Q: The starting design is a 64-residue minibinder, and its target is a bacterial NADPH-dependent FMN reductase-like domain-containing protein.

Binder: MSEEDEISVEKLQELLKWTFESGLDAPRAAREIIELLREGGNDEGARMVERFYAQLIAEDEEAR

Target: MSKFYVPIILGSTRRGRKSERVARFVHARMSKRENLETEVLDLLDYNFPIMEERLRFDENPPPHVREFSEKIARSDSVVIVTPEYNHGYPGVLKNALDYLLPEYKRKPIGIVTVSGGNFGGINCLEQLRLVTLGFGAFPIPASLPISRVQESFDEEGNPQEAFYEKNAENFINEVLWFAEAIRTQREKGETR

Here is the predicted structure of the unmutated complex.
């Protein structure tokens, strides 16, 4: 079977965002897997305007929306790296997600939450689980909560605690485990 | 059903059970899983998931 393709959505555009450290970390760990192709889809680079219409209904969509759609549609799973803002996730993340819909259908979604505090973004995680199910995707049971990000990760994305490497490996294994299950059944339908 | 299909169905049942126990939208997850399996020609797997979900509901009602 071909390599898995699992892009990482970096779901924050705030100046000084420390979630970038975590996206670098997750990208580095996933890039070491020989059976896995990955890349960071940085919402700062996409710079989507406030959504006025979904891609499937817009013959003249904003720049980069088609590119984003193509990558999500072709993925075997998606990893979302997001900070927790006031128990939720950033408005820019919801905006980007809302441009698409069929691309998420039955997509396994791994969620990485980032907090400057001690609770790893648990409230944000719960909201994204609800949202991704609403898109028809499958949020997976495993998550990767990151606490005290200003201390736990340096600017290059190196963890200052060894357990984050182990936790990330377990998380990635779970992402691929569900991605394989779903891809196997999807491909049978495509060969009909 | 092949061994690969059986493994996939087991993984999807685990996902559905977790969704149900977490208080998330299990009816939607179940429909999407069942449709995925039927579209792939795995009608036996789809029926297994249907029975599994019905059992989750029945066990939850008994626990009330």
């Amino acid at each position: 079977m071909s390599k898995f393709y699992v892009p990482i959505i970096l779901g924050s555009t705030r100046r000084g965002r420390k979630s970038e450290r975590v996206a670098r970390f997750v990208h580095a760990r996933m890039s070491k897997r020989e059976n896995l192709e990955t890349e960071v889809l940085d919402l700062l680079d996409y710079n989507f305007p406030i959504m006025e219409e979904r891609l499937r209904f817009d013959e003249n969509p904003p720049p980069h929306v088609r590119e984003f759609s193509e990558k999500i549609a072709r993925s075997d799973s998606v990893v979302i790296v997001t900070p927790e803002y006031n128990h939720g996730y950033p408005g820019v993340l919801k905006n980007a997600l809302d441009y698409l819909l069929p691309e998420y259908k039955r997509k396994p979604i791994g969620i990485v939450t980032v907090s400057g505090g001690n609770f790893g973004g648990i409230n944000c995680l719960e909201q994204l689980r609800l949202v991704t199910l609403g898109f028809g995707a499958f949020p997976i049971p495993a998550s990767l909560p990151i606490s005290r990000v200003q201390e736990s990760f340096d600017e290059e994305g190196n963890p200052q605690e060894a357990f984050y490497e182990k936790n990330a490996e377990n998380f990635i294994n779970e992402v691929l485990w569900f991605a394989e299950a779903i891809r196997t059944q999807r491909e049978k339908g495509e060969t009909r | 059903m092949s061994e690969e299909d059986e493994i996939s169905v087991e993984k999807l049942q685990e996902l559905l059970k977790w969704t149900f126990e977490s208080g998330l939208d299990a009816p939607r997850a179940a429909r999407e899983i069942i449709e995925l399996l039927r579209e792939g020609g795995n009608d036996e797997g789809a029926r297994m998931v249907e029975r599994f979900y019905a059992q989750l509901i029945a066990e939850d009602e008994e626990a009330r």

How does the binder sit?

A: Structures and outcomes here are computed from modelled interfaces, not measured. The binder's first helix lies along a target helix carrying Trp177, Phe178, Ala181, Ile182 and Gln185, and reaches the target loop from Phe138 to Pro141. Binder Leu24, in the connecting loop, rests on target Arg129, Leu130 and Leu133. The second helix covers target Phe138 and sets binder Glu32, Glu35 and Glu39 around target Arg106. This design is the first template, meaning the best so far, from which each variant is made and against which it is judged.

Q: What happens on changing binder aspartate 5 to glutamate and arginine 28 to histidine?

A: Predicted binding is far weaker. In the template, Asp5 hydrogen-bonds to target Gln185 and pairs with target Lys188, while Arg28 hydrogen-bonds to the backbone of target Leu133. The variant has no reliable placement, and neither change can be blamed alone.

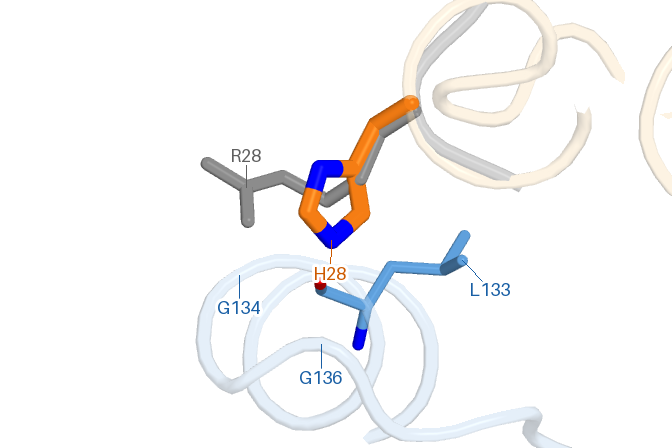
Arginine 28 to histidine, overlaid on the template's pose, with the old side chain gray, the new one orange, and target Leu133, Gly134 and Gly136 blue. Throughout, dashed lines are the polar contacts of just the one model drawn; some don't hold up in repeat predictions, and the text doesn't count them.

Q: And glutamate 4 to arginine?

A: It is predicted to bind better and becomes the template. Both side chains, early in the first helix, touch and hydrogen-bond to target Thr184, so that contact does not explain the gain. Elsewhere, binder Asn42 gains a hydrogen bond to target Gln185.

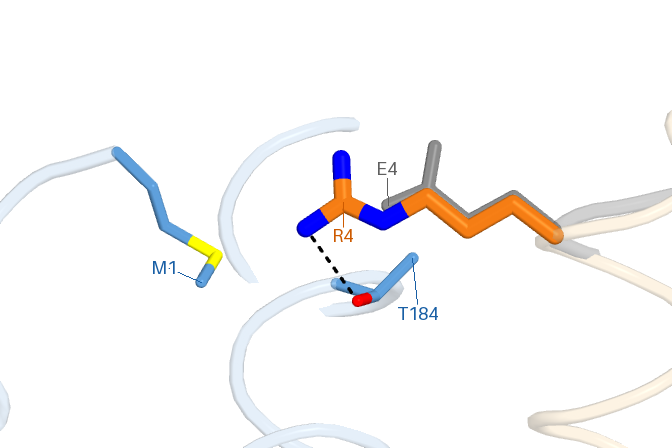
Glutamate 4 to arginine, with target Met1 and Thr184.

Q: What about leucine 12 to asparagine with leucine 15 to phenylalanine?

A: The calculation strongly disfavors the pair. Leu12 ordinarily meets target Ile182, and Leu15 meets target Phe138 and Phe178. No dependable pose emerges; a polar amide on this greasy surface, or a crowding ring, could be responsible.

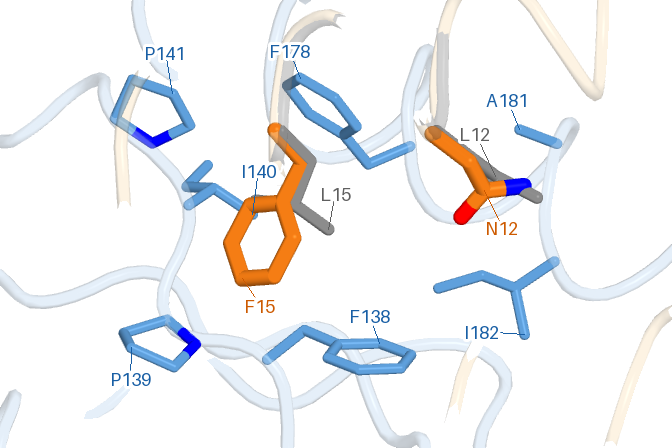
Leucine 12 to asparagine and leucine 15 to phenylalanine, overlaid near target Phe138, Phe178 and Ile182.

Q: Tryptophan 18 to phenylalanine, together with glycine 40 to alanine?

A: Predicted affinity is much lower. Trp18 lies against target Arg129, Ile140 and Pro141, while Gly40, ending the second helix, grazes the target around Gln185 and Gly189. The variant's position is uncertain, and the two effects cannot be separated here.

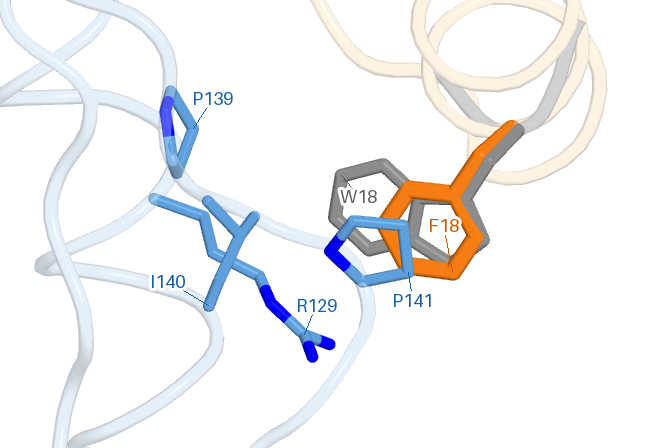
Tryptophan 18 to phenylalanine, overlaid near target Arg129, Ile140 and Pro141.

Q: How about glutamate 14 to phenylalanine and glycine 41 to alanine?

A: They are predicted to destabilize the complex severely. Glu14 only brushes target Trp177, as the loop residue Gly41 does target Arg192. Such light contacts do not explain why the variant lacks a credible pose.

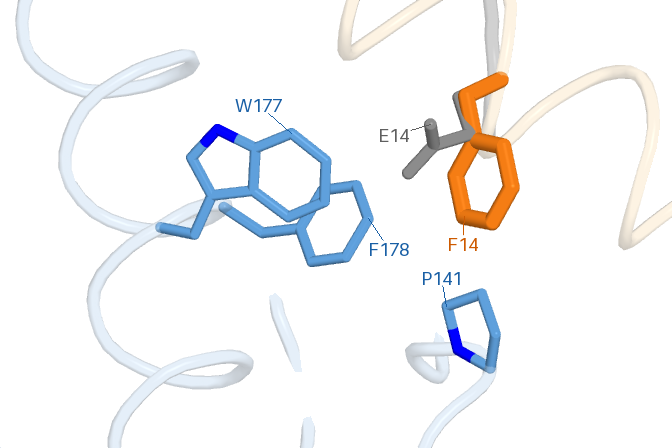
Glutamate 14 to phenylalanine, overlaid near target Pro141, Trp177 and Phe178.

Q: What does glutamate 32 to methionine do?

A: It makes predicted binding far weaker, with no settled pose. Glu32 forms salt bridges with target Lys105 and Arg106 and leans on target Phe138. Methionine offers length without charge, which suggests that the charge pairing matters.

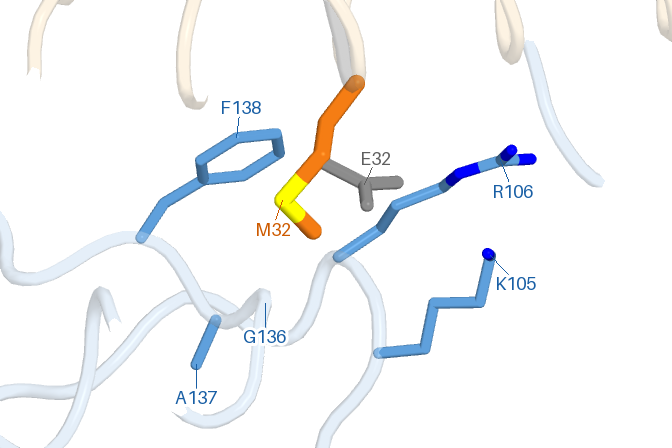
Glutamate 32 to methionine, overlaid near target Lys105, Arg106 and Phe138.

Q: And glycine 40 to alanine by itself?

A: On this template it is heavily disfavored by the calculation, which cannot place it reliably. Gly40 skims target Gln185, Lys188, Gly189 and Arg192. An added methyl may be awkward as the helices currently sit, but the contacts do not establish that.

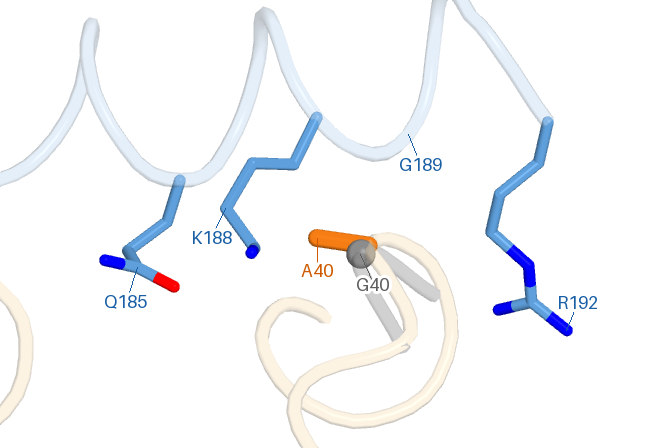
Glycine 40 to alanine, overlaid near target Gln185, Lys188, Gly189 and Arg192.

Q: Aspartate 25 to methionine with arginine 38 to glutamine?

A: This variant is predicted to bind much worse, and its pose is unresolved. Asp25, in the connecting loop, hardly reaches target Leu133, and Arg38 bonds to target Arg192 through its backbone, which glutamine also has. The contacts leave the loss unexplained.

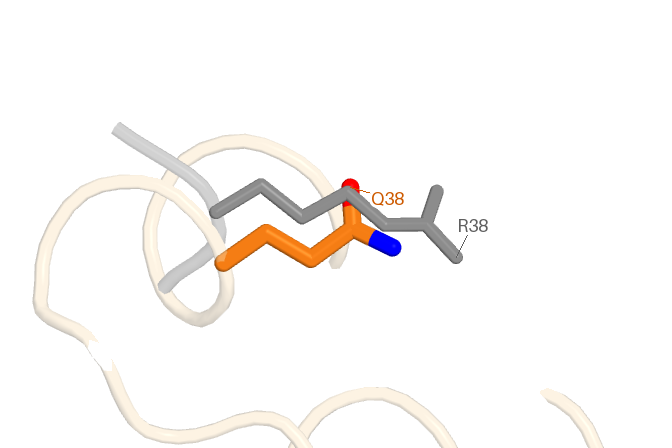
Arginine 38 to glutamine, overlaid on the template's pose, with no target residue near enough to draw.

Q: What about arginine 4 to serine and glutamate 32 to aspartate?

A: Predicted affinity is lower. Ser4 loses the hydrogen bond to target Thr184. Asp32 still touches target Phe138 but loses the salt bridges to target Lys105 and Arg106, and binder Leu12 leaves target Ile182. Both new side chains may simply be too short.

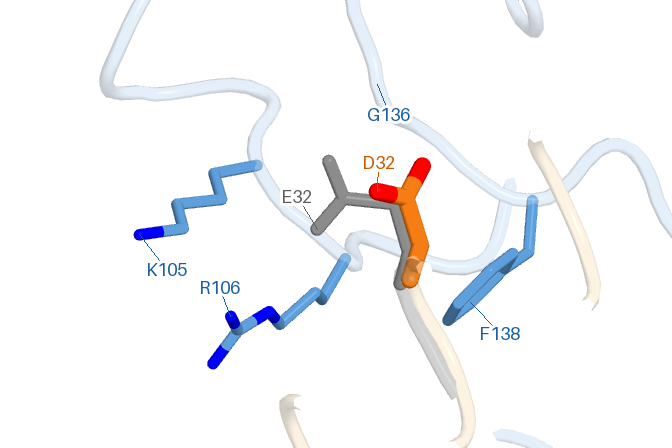
Glutamate 32 to aspartate, with target Lys105, Arg106 and Phe138.

Q: Tryptophan 18 to phenylalanine, now with asparagine 42 to serine?

A: Predicted binding is essentially unchanged, so the template stays. Phe18 keeps the tryptophan's contacts. Ser42 loses the hydrogen bond to target Gln185, while binder Glu14 and Arg28 gain contact with target Phe178 and Gly134, respectively. The smaller ring appears adequate.

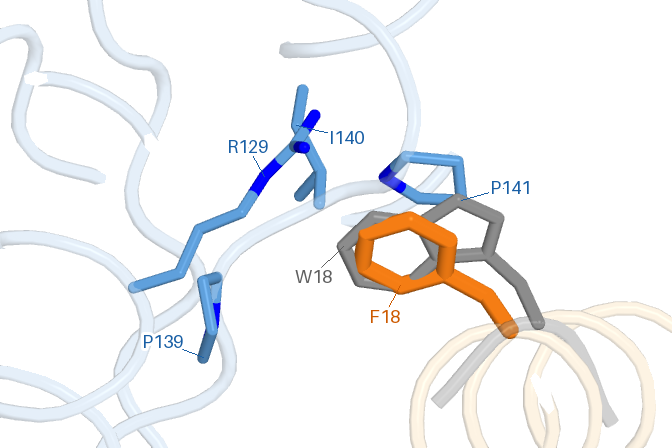
Tryptophan 18 to phenylalanine, with target Arg129, Ile140 and Pro141.

Q: And leucine 15 to serine?

A: That is predicted to destabilize the complex greatly, leaving no trustworthy pose. Leu15 spans target Phe138 and Phe178, and a small polar serine probably leaves those rings poorly covered.

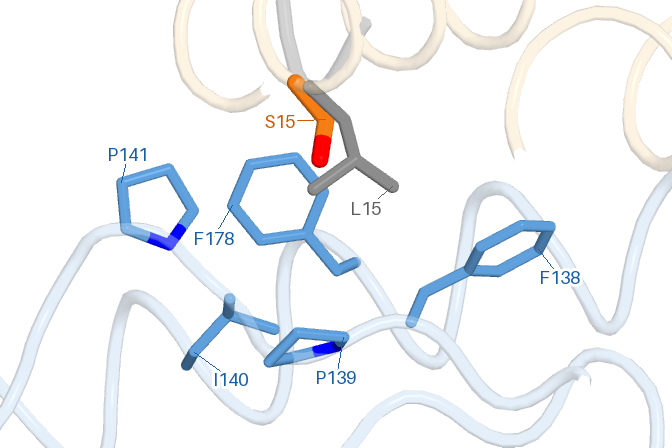
Leucine 15 to serine, overlaid near target Phe138, Pro141 and Phe178.

Q: What comes of alanine 29 to glycine?

A: Far lower predicted affinity, and no clear placement. Ala29 only grazes target Leu133 and Phe138. Glycine's flexibility may loosen the second helix, or the missing methyl may leave a gap.

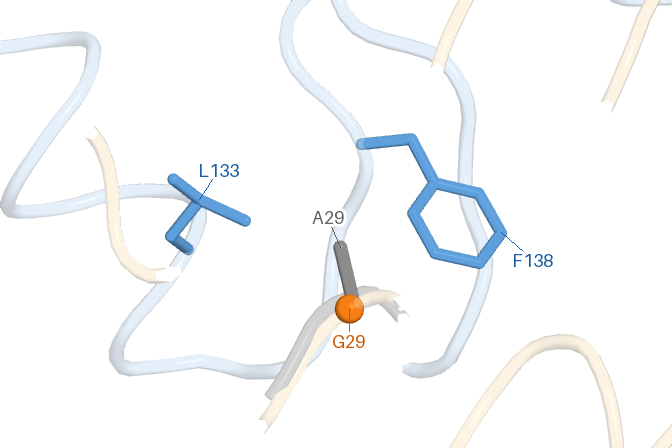
Alanine 29 to glycine, overlaid near target Leu133 and Phe138.

Q: How about tryptophan 18 to phenylalanine with threonine 19 to tyrosine?

A: Predicted binding is far stronger, and both changes enter the template. Thr19 scarcely reaches target Leu133, whereas Tyr19 lies against target Leu133, Phe138 and Pro139 and hydrogen-bonds to that proline's backbone. Phe18 keeps target Arg129 and Pro141 but leaves Ile140. Binder Arg28 gains contact with target Gly134, and binder Glu32 loses its bridge to target Lys105. Tyrosine plausibly suits a nonpolar patch with exposed backbone, though it is not tested without Phe18.

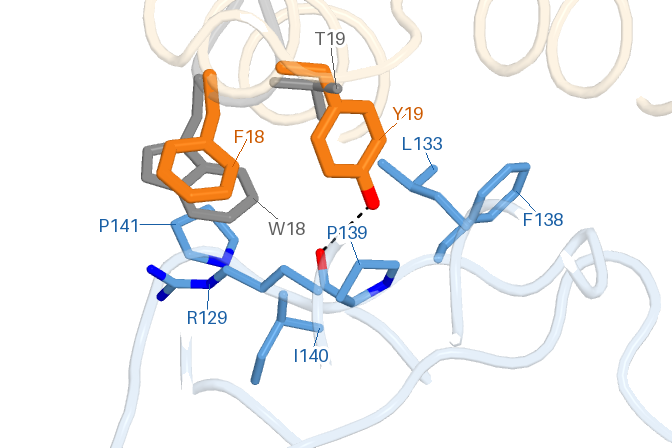
Tryptophan 18 to phenylalanine and threonine 19 to tyrosine, with target Arg129, Leu133, Phe138, Pro139 and Pro141.

Q: Leucine 12 to phenylalanine with glycine 40 to alanine?

A: The calculation favors this pair, and it becomes the template. Where leucine meets only target Ile182, Phe12 also covers target Ala181 and Gln185, and Ala40 now rests on that glutamine. Binder Ser8 gains a hydrogen bond to target Gln185, as does the backbone of binder Glu39 to target Arg192. Binder Ile7 and Lys11 leave target Trp177, and binder Tyr19 leaves target Phe138. Since Ala40 alone is strongly disfavored on an earlier template, its effect seems to depend on its surroundings.

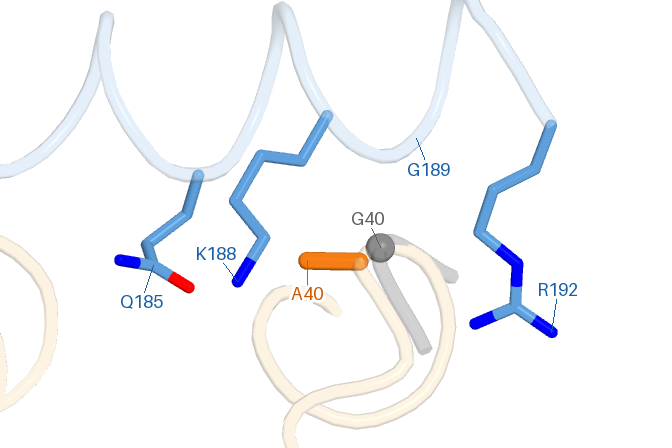
Glycine 40 to alanine, with target Gln185, Lys188, Gly189 and Arg192.

Q: What about lysine 11 to alanine and glutamate 50 to arginine?

A: Predicted affinity is higher, and both carry forward. Lys11 pairs with target Glu174 and touches target Phe178 and Ala181; Ala11 gives up the salt bridge and nestles against target Trp177 and Phe178. Binder Glu10 and Glu14 also settle on that tryptophan, perhaps because alanine makes room. Position 50, in the third helix, has no lasting target contact either way, so its share is unknown.

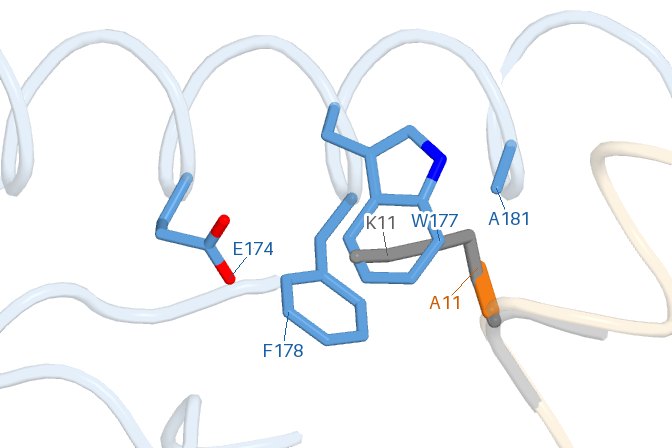
Lysine 11 to alanine, with target Glu174, Trp177, Phe178 and Ala181.

Q: And phenylalanine 12 to tyrosine?

A: It is predicted to bind far worse. Tyr12 keeps none of the contacts with target Ala181, Ile182 and Gln185. Binder Ser8 loses its hydrogen bond to target Gln185, and binder Glu10 and Leu36 leave target Trp177 and Arg186, respectively. The site probably cannot accommodate the added hydroxyl.

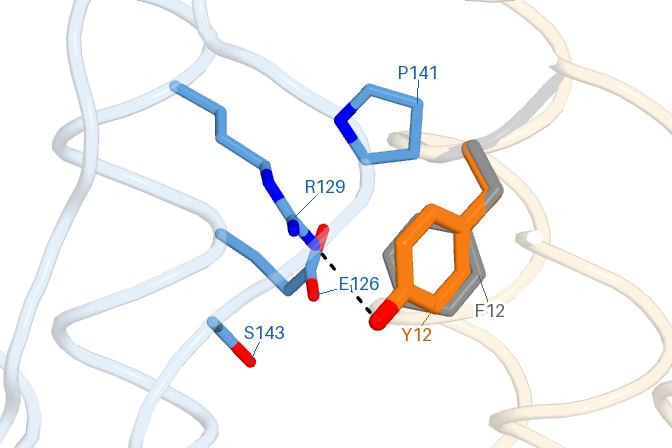
Phenylalanine 12 to tyrosine, with the template overlaid on the variant's pose near target Glu126, Arg129, Pro141 and Ser143.

Q: Isoleucine 33 to tyrosine with alanine 40 to glutamine?

A: The pair is strongly disfavored by the calculation. Ile33 sits on target Phe138 and Ala40 on target Gln185. Either larger replacement might crowd the interface, but without a dependable pose that remains a guess.

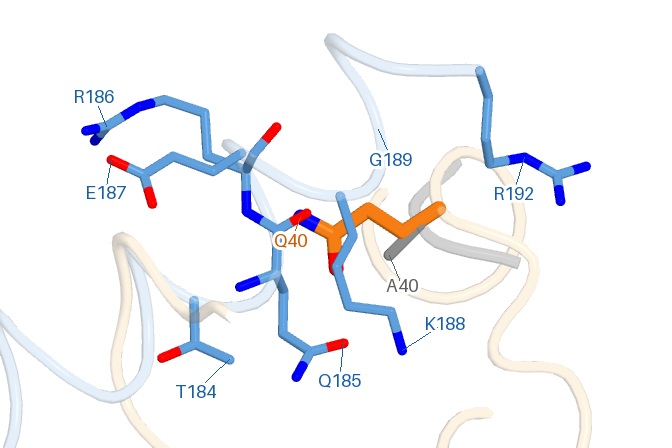
Alanine 40 to glutamine, overlaid near target Gln185, Lys188, Gly189 and Arg192.

Q: What about aspartate 5 to proline and alanine 11 to valine?

A: Predicted binding is much weaker. Pro5 loses the aspartate's links to target Gln185 and Lys188, binder Arg4 leaves target Thr184, and binder Ser8 loses its bond to the backbone of target Ala181. Val11 keeps alanine's contacts and adds target Ala181, and the backbone of binder Arg38 gains a bond to target Arg192. The losses cluster around the proline, suggesting a disturbed helix start, though valine may contribute.

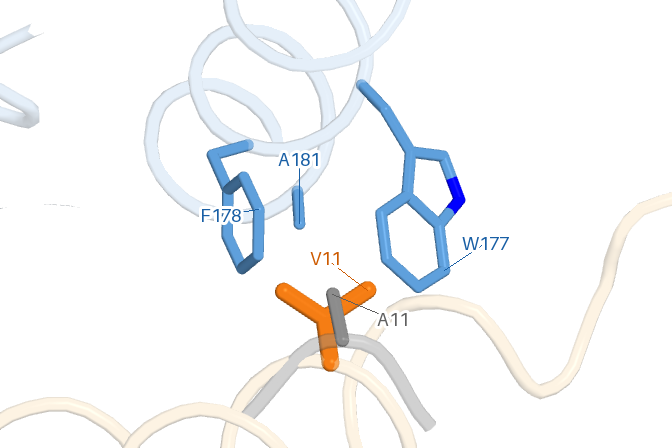
Alanine 11 to valine, with target Trp177, Phe178 and Ala181.

Q: Which design comes out best overall?

A: The one carrying Arg4, Ala11, Phe12, Phe18, Tyr19, Ala40 and Arg50. It is predicted to bind far better than the start, with a confidently modelled interface.

Its sequence: MSERDEISVEAFQELLKFYFESGLDAPRAAREIIELLREAGNDEGARMVRRFYAQLIAEDEEAR

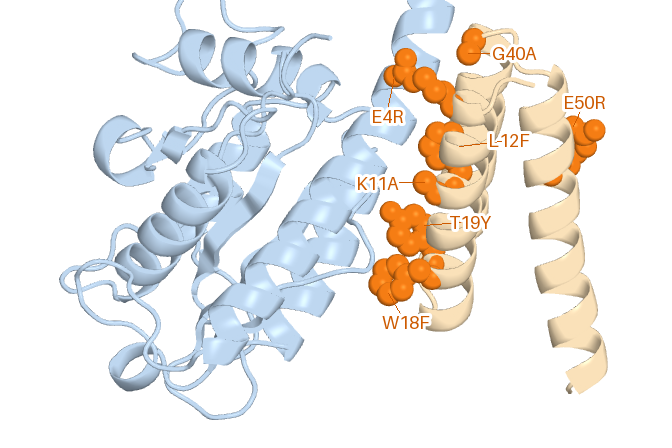
The final complex, with the target pale blue, the binder pale orange, and side chains that differ from the start as orange spheres.

Q: What does this target want from a binder?

A: The predictions favor a nonpolar center: binder Phe12 against target Ala181 and Ile182, binder Leu15 and Ile33 on target Phe138, and an aromatic ring at binder position 18 over target Pro141, with Tyr19 beside it bonding to the backbone of target Pro139. Alanine suits binder positions 11 and 29, and is accepted at 40 in designs with Phe12.

Around that center, they favor polar side chains with enough reach: binder Glu32, supported by Glu35 and Glu39, at target Arg106; binder Arg4 at target Glu180 and Thr184; and binder Asp5 and Ser8 at target Gln185.

They argue against tyrosine at binder position 12, serine at 15, glycine at 29 and removing the charge at 32. Proline at 5, shorter side chains at 4 and 32, and extra bulk at 33 and 40 also look unfavorable, although that evidence comes only from paired changes.